The starting design was a 113-residue nanobody directed against a bacterial VOC domain-containing protein. Every gain, loss or absence of effect described here is a computational estimate, as is every structure, and none was measured.

Target sequence: MAIVSGLLEIILYVKDMQRQVHFYRDVLGLPLRELAGETDFSHHFWVEFETGSCTLALHGGSEGRVGQDAPQLVFRVEDVEMARRALLGRGIKMGQYRIAAPGVKVCEGTDPEGNIFSIESRQEG

Starting nanobody sequence: QVQLQESGGGLVQAGGSLRLSCAASGNTSSIRAIGWYRQAPGKEREFVAAIYRLGGTNYADSVKGRFTISRDNAKNTVYLQMNSLKPEDTAVYYCASSDLKYWGQGTQVTVSS

In silico complex, binder last:
Amino acid sequence: MAIVSGLLEIILYVKDMQRQVHFYRDVLGLPLRELAGETDFSHHFWVEFETGSCTLALHGGSEGRVGQDAPQLVFRVEDVEMARRALLGRGIKMGQYRIAAPGVKVCEGTDPEGNIFSIESRQEG
Amino acid sequence: QVQLQESGGGLVQAGGSLRLSCAASGNTSSIRAIGWYRQAPGKEREFVAAIYRLGGTNYADSVKGRFTISRDNAKNTVYLQMNSLKPEDTAVYYCASSDLKYWGQGTQVTVSS
């Protein structure tokens, strides 16, 4: 029997809850677990998103300590080049698209508070 | 169901201190954090401070350095130590669960000049 039975939650520390909720909900399209009708998150101290795999939780009170080798969120997309263009069109800092392996396309981006994320597609051929 | 109960409010002179308590009861195992909000007459409710299950804290800029939030897990109680109080801190103080579904009834804090 495994000691761990699954990934329950990822906690991302944030300084500006409104700005980060706008990115993850409105730009990336992640649905909120609660408060679906809420539009003002500036005074919220904890917000949760569904990702299909686990909860992504935004934890208020970040002091801006972001490491380059910190764990990276990787979001599934159908088409990396199209998603990259859409994110660039919304003002998101995106790196160059690349083929990471046969059938695997990736592109790194930076969220509004400097956290590195990736978008990735996988195609079996 | 979760029940939250504030206590510790009162009248205090500017420069003084108060300690608020928020006692939680019921099915509290799902609560990830407890936060304090305040509402002055005629103003919107505003965030004050939060303490998270894993020990982190968060403070509004207007109270940093003056207020300290802490927790006694054995008593299932969160404390807000308020020092160097100003008349601008006058408000009804509420504690709330992290999903903002459960709120206490509020405790009045009045800071006189």

Residues are numbered sequentially along each chain, without an antibody numbering scheme. The nanobody sat over a target loop bearing Phe45, which it surrounded with Ala33, Tyr37, Phe47, Ala50, Tyr52 and Ser98. Its Tyr37 and Tyr52 also hydrogen-bonded to the loop's backbone, and its Leu100 rested against target His44. On the target's strands, Trp46 met the nanobody's Arg32, Tyr52 and Ser98, and Glu9 formed a salt bridge with Arg32. Each mutant was made from the best design so far, called the parent, and compared with it. All substitutions were in the nanobody.

The first mutant, G35A, added a methyl group to a CDR1 glycine that only grazed target Phe45. Predicted affinity was essentially unchanged, and the parent was kept. Both Ala35 and the nanobody's Leu100 now lay against the Phe45 ring, so there appeared to be room for the methyl, though the added contact brought no evident benefit.

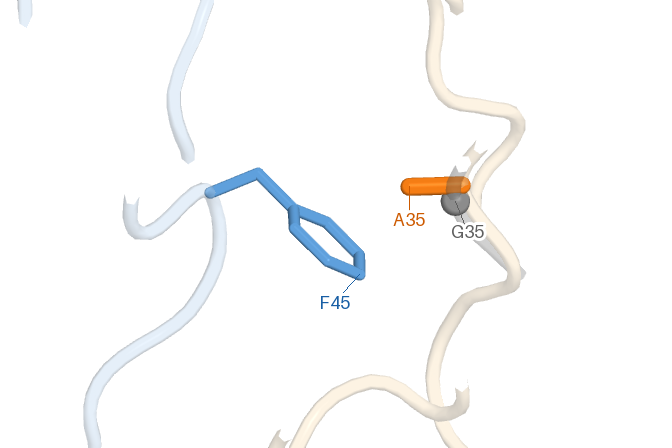
G35A beside target Phe45, with the old side chain in gray, the new one in orange and target residues in blue. Here and below, any dashes link polar atoms that lie close in one sampled model; only those that persist from model to model count as bonds in the text.

The next mutant combined A50S in CDR2 with L100A in CDR3. Ala50 had touched target Phe45, and Leu100 had touched target His44. Predicted affinity decreased, and the pair was dropped. The model could not place this mutant reliably. A hydroxyl beside the aromatic ring or the loss of leucine's nonpolar surface could have been responsible.

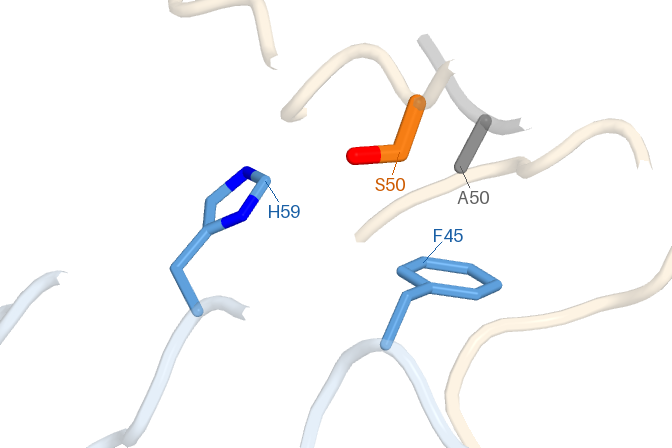
A50S with target Phe45 and His59.

R53Y and Y59K altered two CDR2 residues that had no consistent contact with the target. This mutant was more likely to bind, by the model, and became the parent. Tyr53 formed a hydrogen bond to target Glu9, while Lys59 still made no lasting contact. A tyrosine hydroxyl is a good donor to a carboxylate, so the new bond offered a plausible explanation, although neither substitution was tested alone.

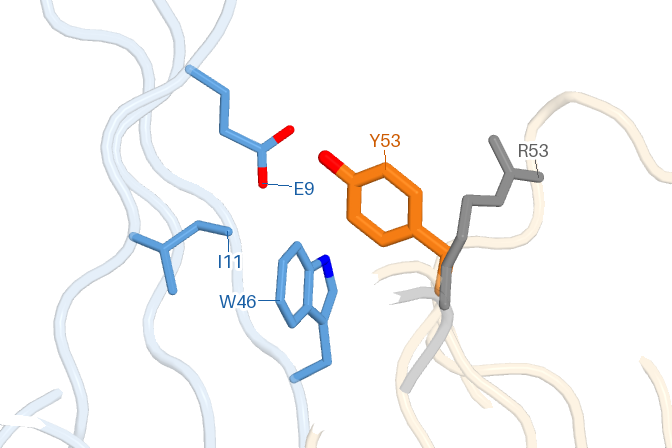
R53Y with target Glu9, Ile11 and Trp46.

A33S added a hydroxyl to the CDR1 alanine that lay against target Phe45. It was predicted to destabilize the complex greatly and was discarded. No dependable binding mode emerged. Since this was the only substitution, the position probably tolerated a polar group poorly: burying a hydroxyl costs its hydrogen bonds to water unless a new partner is available.

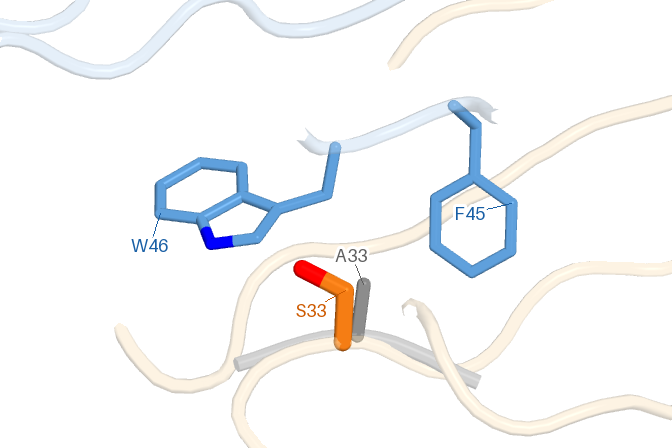
A33S with target Phe45 and Trp46.

Y52S and D99S were made together. In this parent, Tyr52 hydrogen-bonded to the backbone of target Phe45 and Gly60 and touched Phe45, Trp46 and His59, while Asp99 in CDR3 lay near the like-charged target Glu34. The mutant was about as good a predicted binder as the parent, which was retained. Ser52 kept only the Trp46 contact, and Ser99 brushed target Glu34, Leu35 and His44. Either the tyrosine mattered less than its contacts suggested, or relief of charge repulsion offset its loss.

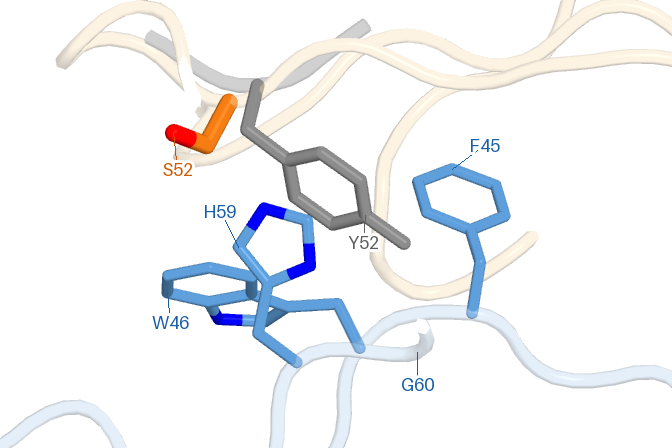
Y52S with target Phe45, Trp46, His59 and Gly60.

S97I and S98T enlarged adjacent CDR3 serines. Ser97 had skimmed target Phe45, and Ser98 had fitted against both Phe45 and Trp46. Predicted affinity decreased sharply, and neither substitution was kept. The mutant had no well-defined position on the target. Both new residues branch at the β-carbon, and either might have crowded the rings or distorted CDR3.

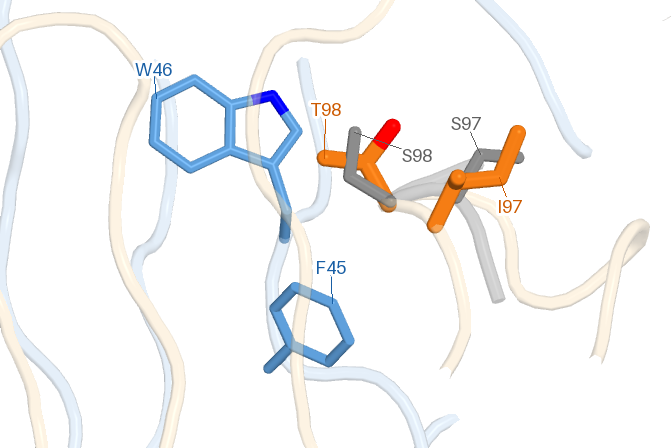
S97I and S98T with target Phe45 and Trp46.

Y52F removed the hydroxyl from Tyr52, with its bonds to the target backbone, and N58S shortened a CDR2 residue lying across target Gly60 and Gly61. The result was a poorer predicted binder, so the parent stood. Phe52 preserved the ring's contacts but lost the hydrogen bonds, whereas Ser58 bonded to the backbone of both glycines and lay against only Gly61. The cost may have come from a purely nonpolar residue at 52 or from the shorter reach at 58.

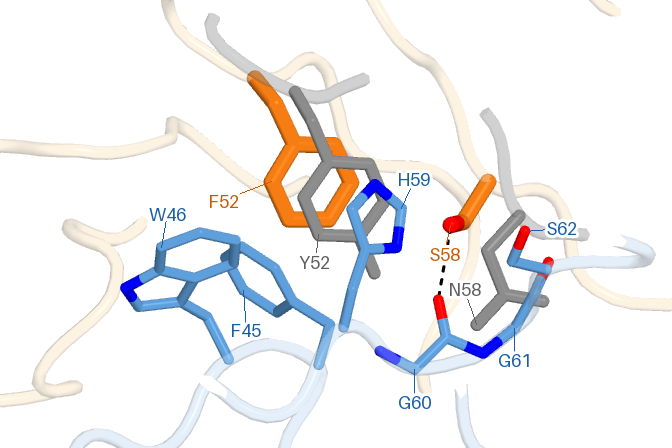
Y52F and N58S with target Phe45, Trp46, His59, Gly60, Gly61 and Ser62.

R32M replaced the CDR1 arginine that paired with target Glu9 and leaned on Trp46, while N58Q lengthened the asparagine over target Gly60 and Gly61. By the model, this mutant was less likely to bind, and it was set aside. Met32 still reached Trp46, and Gln58 kept both glycine contacts and added a hydrogen bond to the Gly61 backbone. The lost salt bridge was the likelier cause, though the glutamine could have contributed.

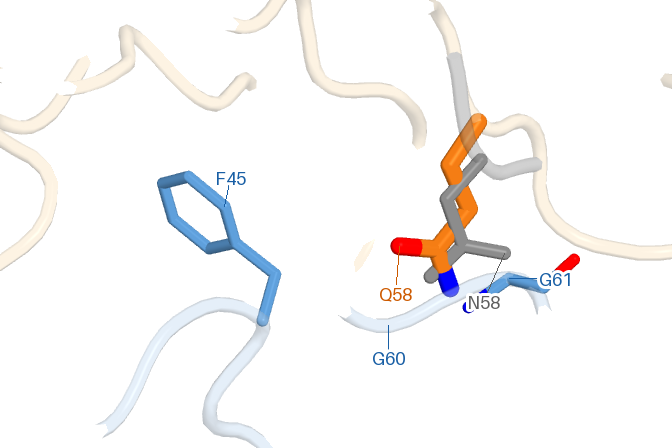
N58Q with target Phe45, Gly60 and Gly61.

Y52K put a positive charge in place of the tyrosine lying among target Phe45, Trp46 and His59. It was paired with G56S, at a CDR2 glycine in faint contact with His59. A large decrease in predicted affinity followed, and the parent was unchanged. The model found no convincing arrangement of the complex. A long cationic side chain may have suited this partly enclosed site poorly, or the loop may have needed glycine's backbone freedom.

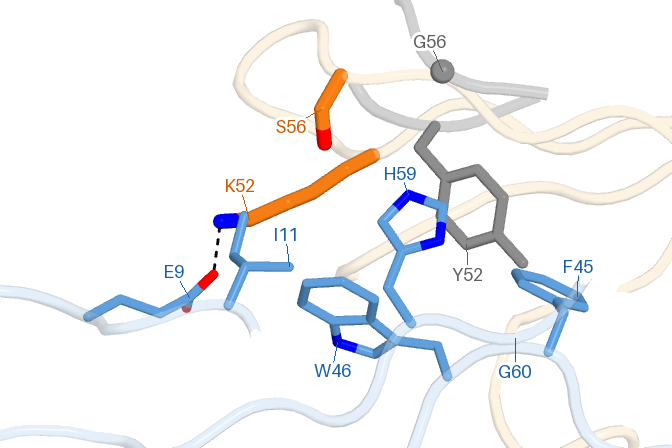
Y52K and G56S with target Glu9, Ile11, Phe45, Trp46, His59 and Gly60.

R32Y and G56F introduced aromatic rings in place of the arginine bridging to target Glu9 and the glycine at the edge of target His59. Together they were predicted to destabilize the complex severely and were rejected. The mutant's placement was uncertain. It shared the loss of charge at 32 with one earlier mutant and the loss of Gly56 with another, and either might have mattered.

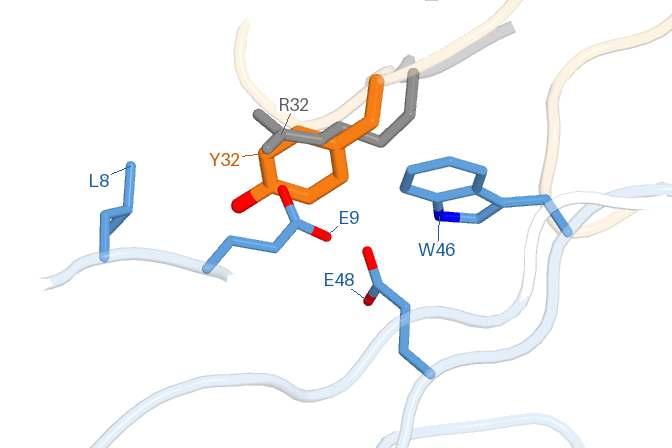
R32Y with target Leu8, Glu9, Trp46 and Glu48.

L100V shortened the leucine resting on target His44. Predicted affinity decreased, and leucine was retained. Val100 still touched His44, but elsewhere the nanobody's Tyr53 lost its hydrogen bond to target Glu9. The shorter side chain may have shifted the nanobody's seating, a reading consistent with the earlier mutant containing L100A.

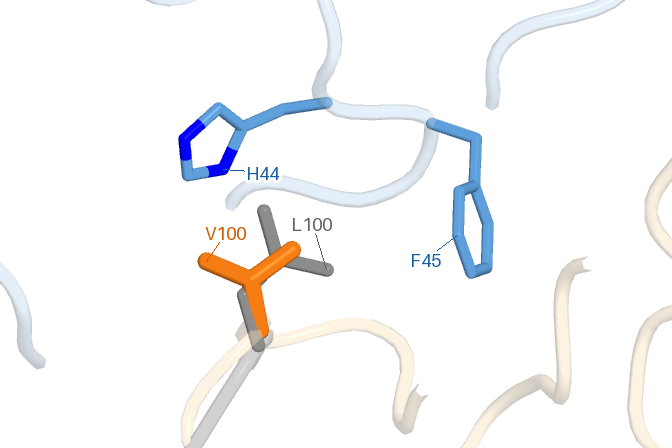
L100V with target His44 and Phe45.

L54R changed a CDR2 leucine that lightly touched target Ile11. The mutant was a poorer predicted binder and was not carried forward. It could not be positioned with confidence, so no contacts explained the result, but a long, charged side chain would be an unfavorable neighbor for isoleucine.

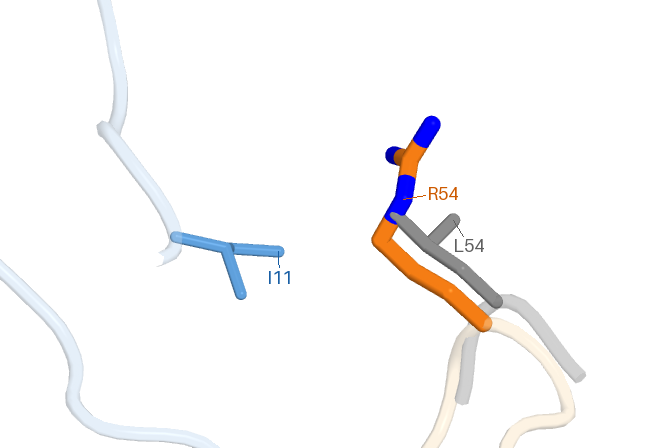
L54R with target Ile11.

A33P and G35Q both altered CDR1 next to target Phe45, which Ala33 touched fully and Gly35 only marginally. This mutant was far less likely to bind, by the model, and was discarded. Its binding mode was unresolved. Proline removes a backbone hydrogen-bond donor, and glutamine needs much more room than the alanine tolerated at 35, so either could have disrupted the pocket.

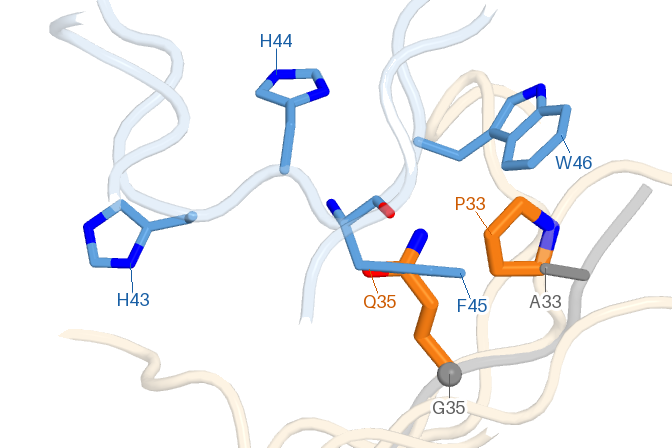
A33P and G35Q, laid onto the parent's pose, with target His43, His44, Phe45 and Trp46.

Y52D exchanged the tyrosine, with its backbone hydrogen bonds and contacts to target Phe45, Trp46 and His59, for a short acidic residue. Predicted affinity increased, and the mutant became the new parent. Asp52 hydrogen-bonded to target Tyr13 and His59 and stayed against Trp46 and His59. The nanobody's Ala33 now reached Trp46, and its Asn58 bonded to the backbone of target His59 and Ser62. A compact hydrogen-bond acceptor apparently allowed a closer fit while satisfying polar neighbors. Small size alone was probably insufficient, since the mutant with serine here had shown no gain.

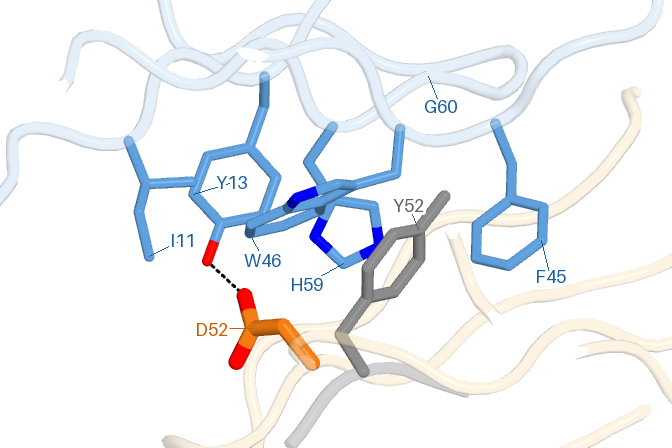
Y52D with target Ile11, Tyr13, Phe45, Trp46, His59 and Gly60.

A33F and S98L added bulk at two positions that each touched target Phe45 and Trp46. Predicted affinity decreased steeply, and the parent was kept. No credible complex was obtained. Although both new side chains were nonpolar, there was probably too little space beside the target's rings for one or both.

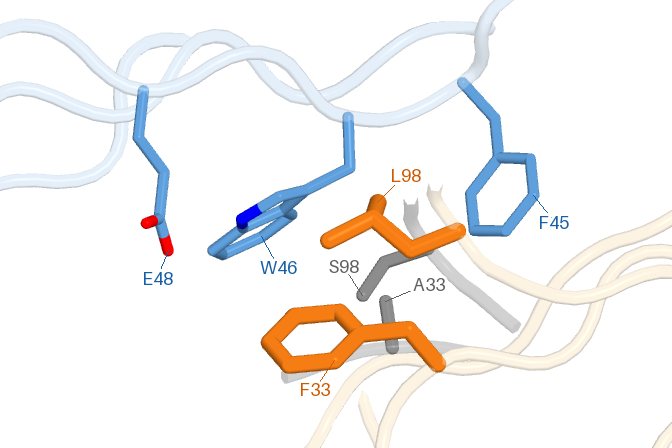
A33F and S98L with target Phe45, Trp46 and Glu48.

R32K replaced an arginine that now formed salt bridges with both target Glu9 and Glu48 and lay along Trp46. It was predicted neither to stabilize nor to destabilize the complex appreciably, and arginine stayed. Lys32 reproduced all these interactions. Together with the mutants carrying methionine or tyrosine here, this suggested that positive charge mattered more than which residue supplied it.

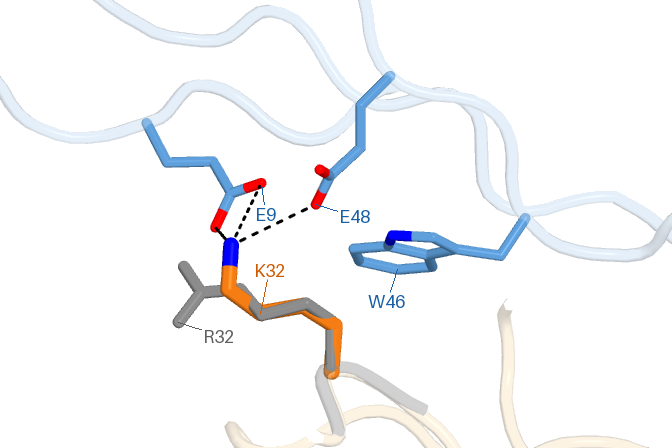
R32K with target Glu9, Trp46 and Glu48.

A50G and L54V trimmed two CDR2 side chains, the alanine against target Phe45 and the leucine grazing target Ile11. The mutant was a much better predicted binder and replaced the parent. Gly50 only brushed Phe45 and His59, and Val54 remained in light contact with Ile11. Elsewhere, the nanobody's Tyr53 settled against target Glu9 and Trp46 and its Asn58 reached target Tyr13, while its Leu100 lost a contact with Phe45. Less bulk may have let CDR2 approach more closely, but the gain could not be assigned to either substitution alone.

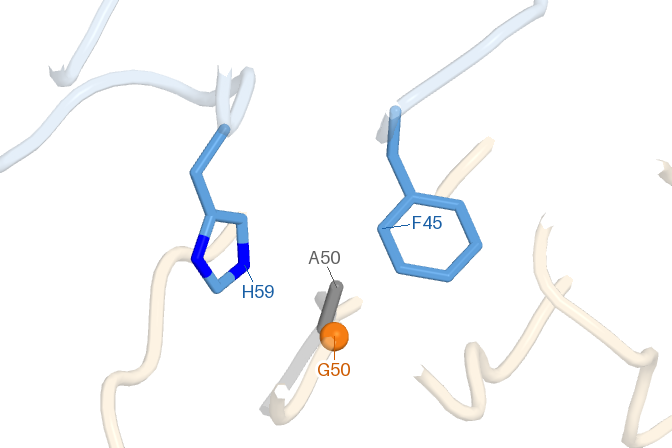
A50G with target Phe45 and His59.

This last mutant was the best design overall. It carried A50G, Y52D, R53Y, L54V and Y59K, and its predicted affinity was far higher than that of the starting nanobody.

Final nanobody sequence: QVQLQESGGGLVQAGGSLRLSCAASGNTSSIRAIGWYRQAPGKEREFVAGIDYVGGTNKADSVKGRFTISRDNAKNTVYLQMNSLKPEDTAVYYCASSDLKYWGQGTQVTVSS

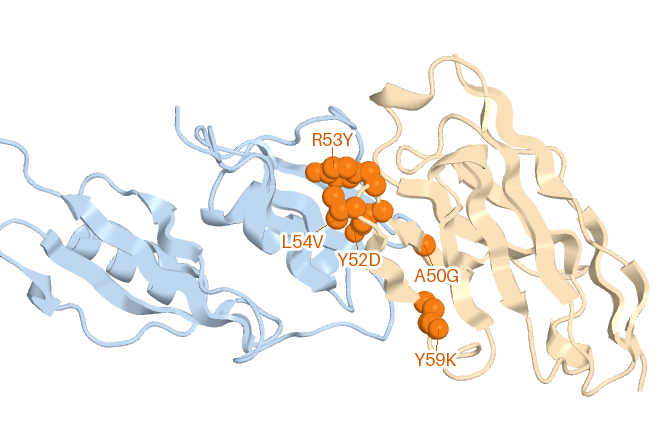
The final complex, with the target in pale blue, the nanobody in pale orange and side chains that differ from the start as orange spheres.

In the confidently modelled final interface, the nanobody's Asp52 hydrogen-bonded to target His59, and its Asn58 bonded to the backbone of target His59, Gly60, Ser62 and Glu63. Its Lys59, Asp61 and Lys64 extended the contact over target Ser62 and Glu63.

For this target, the predictions favored a close fit around Phe45 and Trp46, built from the nanobody's aromatic Tyr37 and Phe47, which were never varied, and its small Ala33, Gly50 and Ser98. They favored arginine or lysine at 32 for target Glu9 and Glu48, aspartate at 52 for His59, tyrosine at 53 for Glu9, asparagine at 58 along the target backbone, valine at 54 near Ile11 and leucine at 100 against His44. They disfavored a hydroxyl at 33, arginine at 54 and a shorter side chain at 100. Paired substitutions also argued, less directly, against removing the charge at 32, placing lysine at 52, replacing Gly56 or crowding the target's two aromatic rings.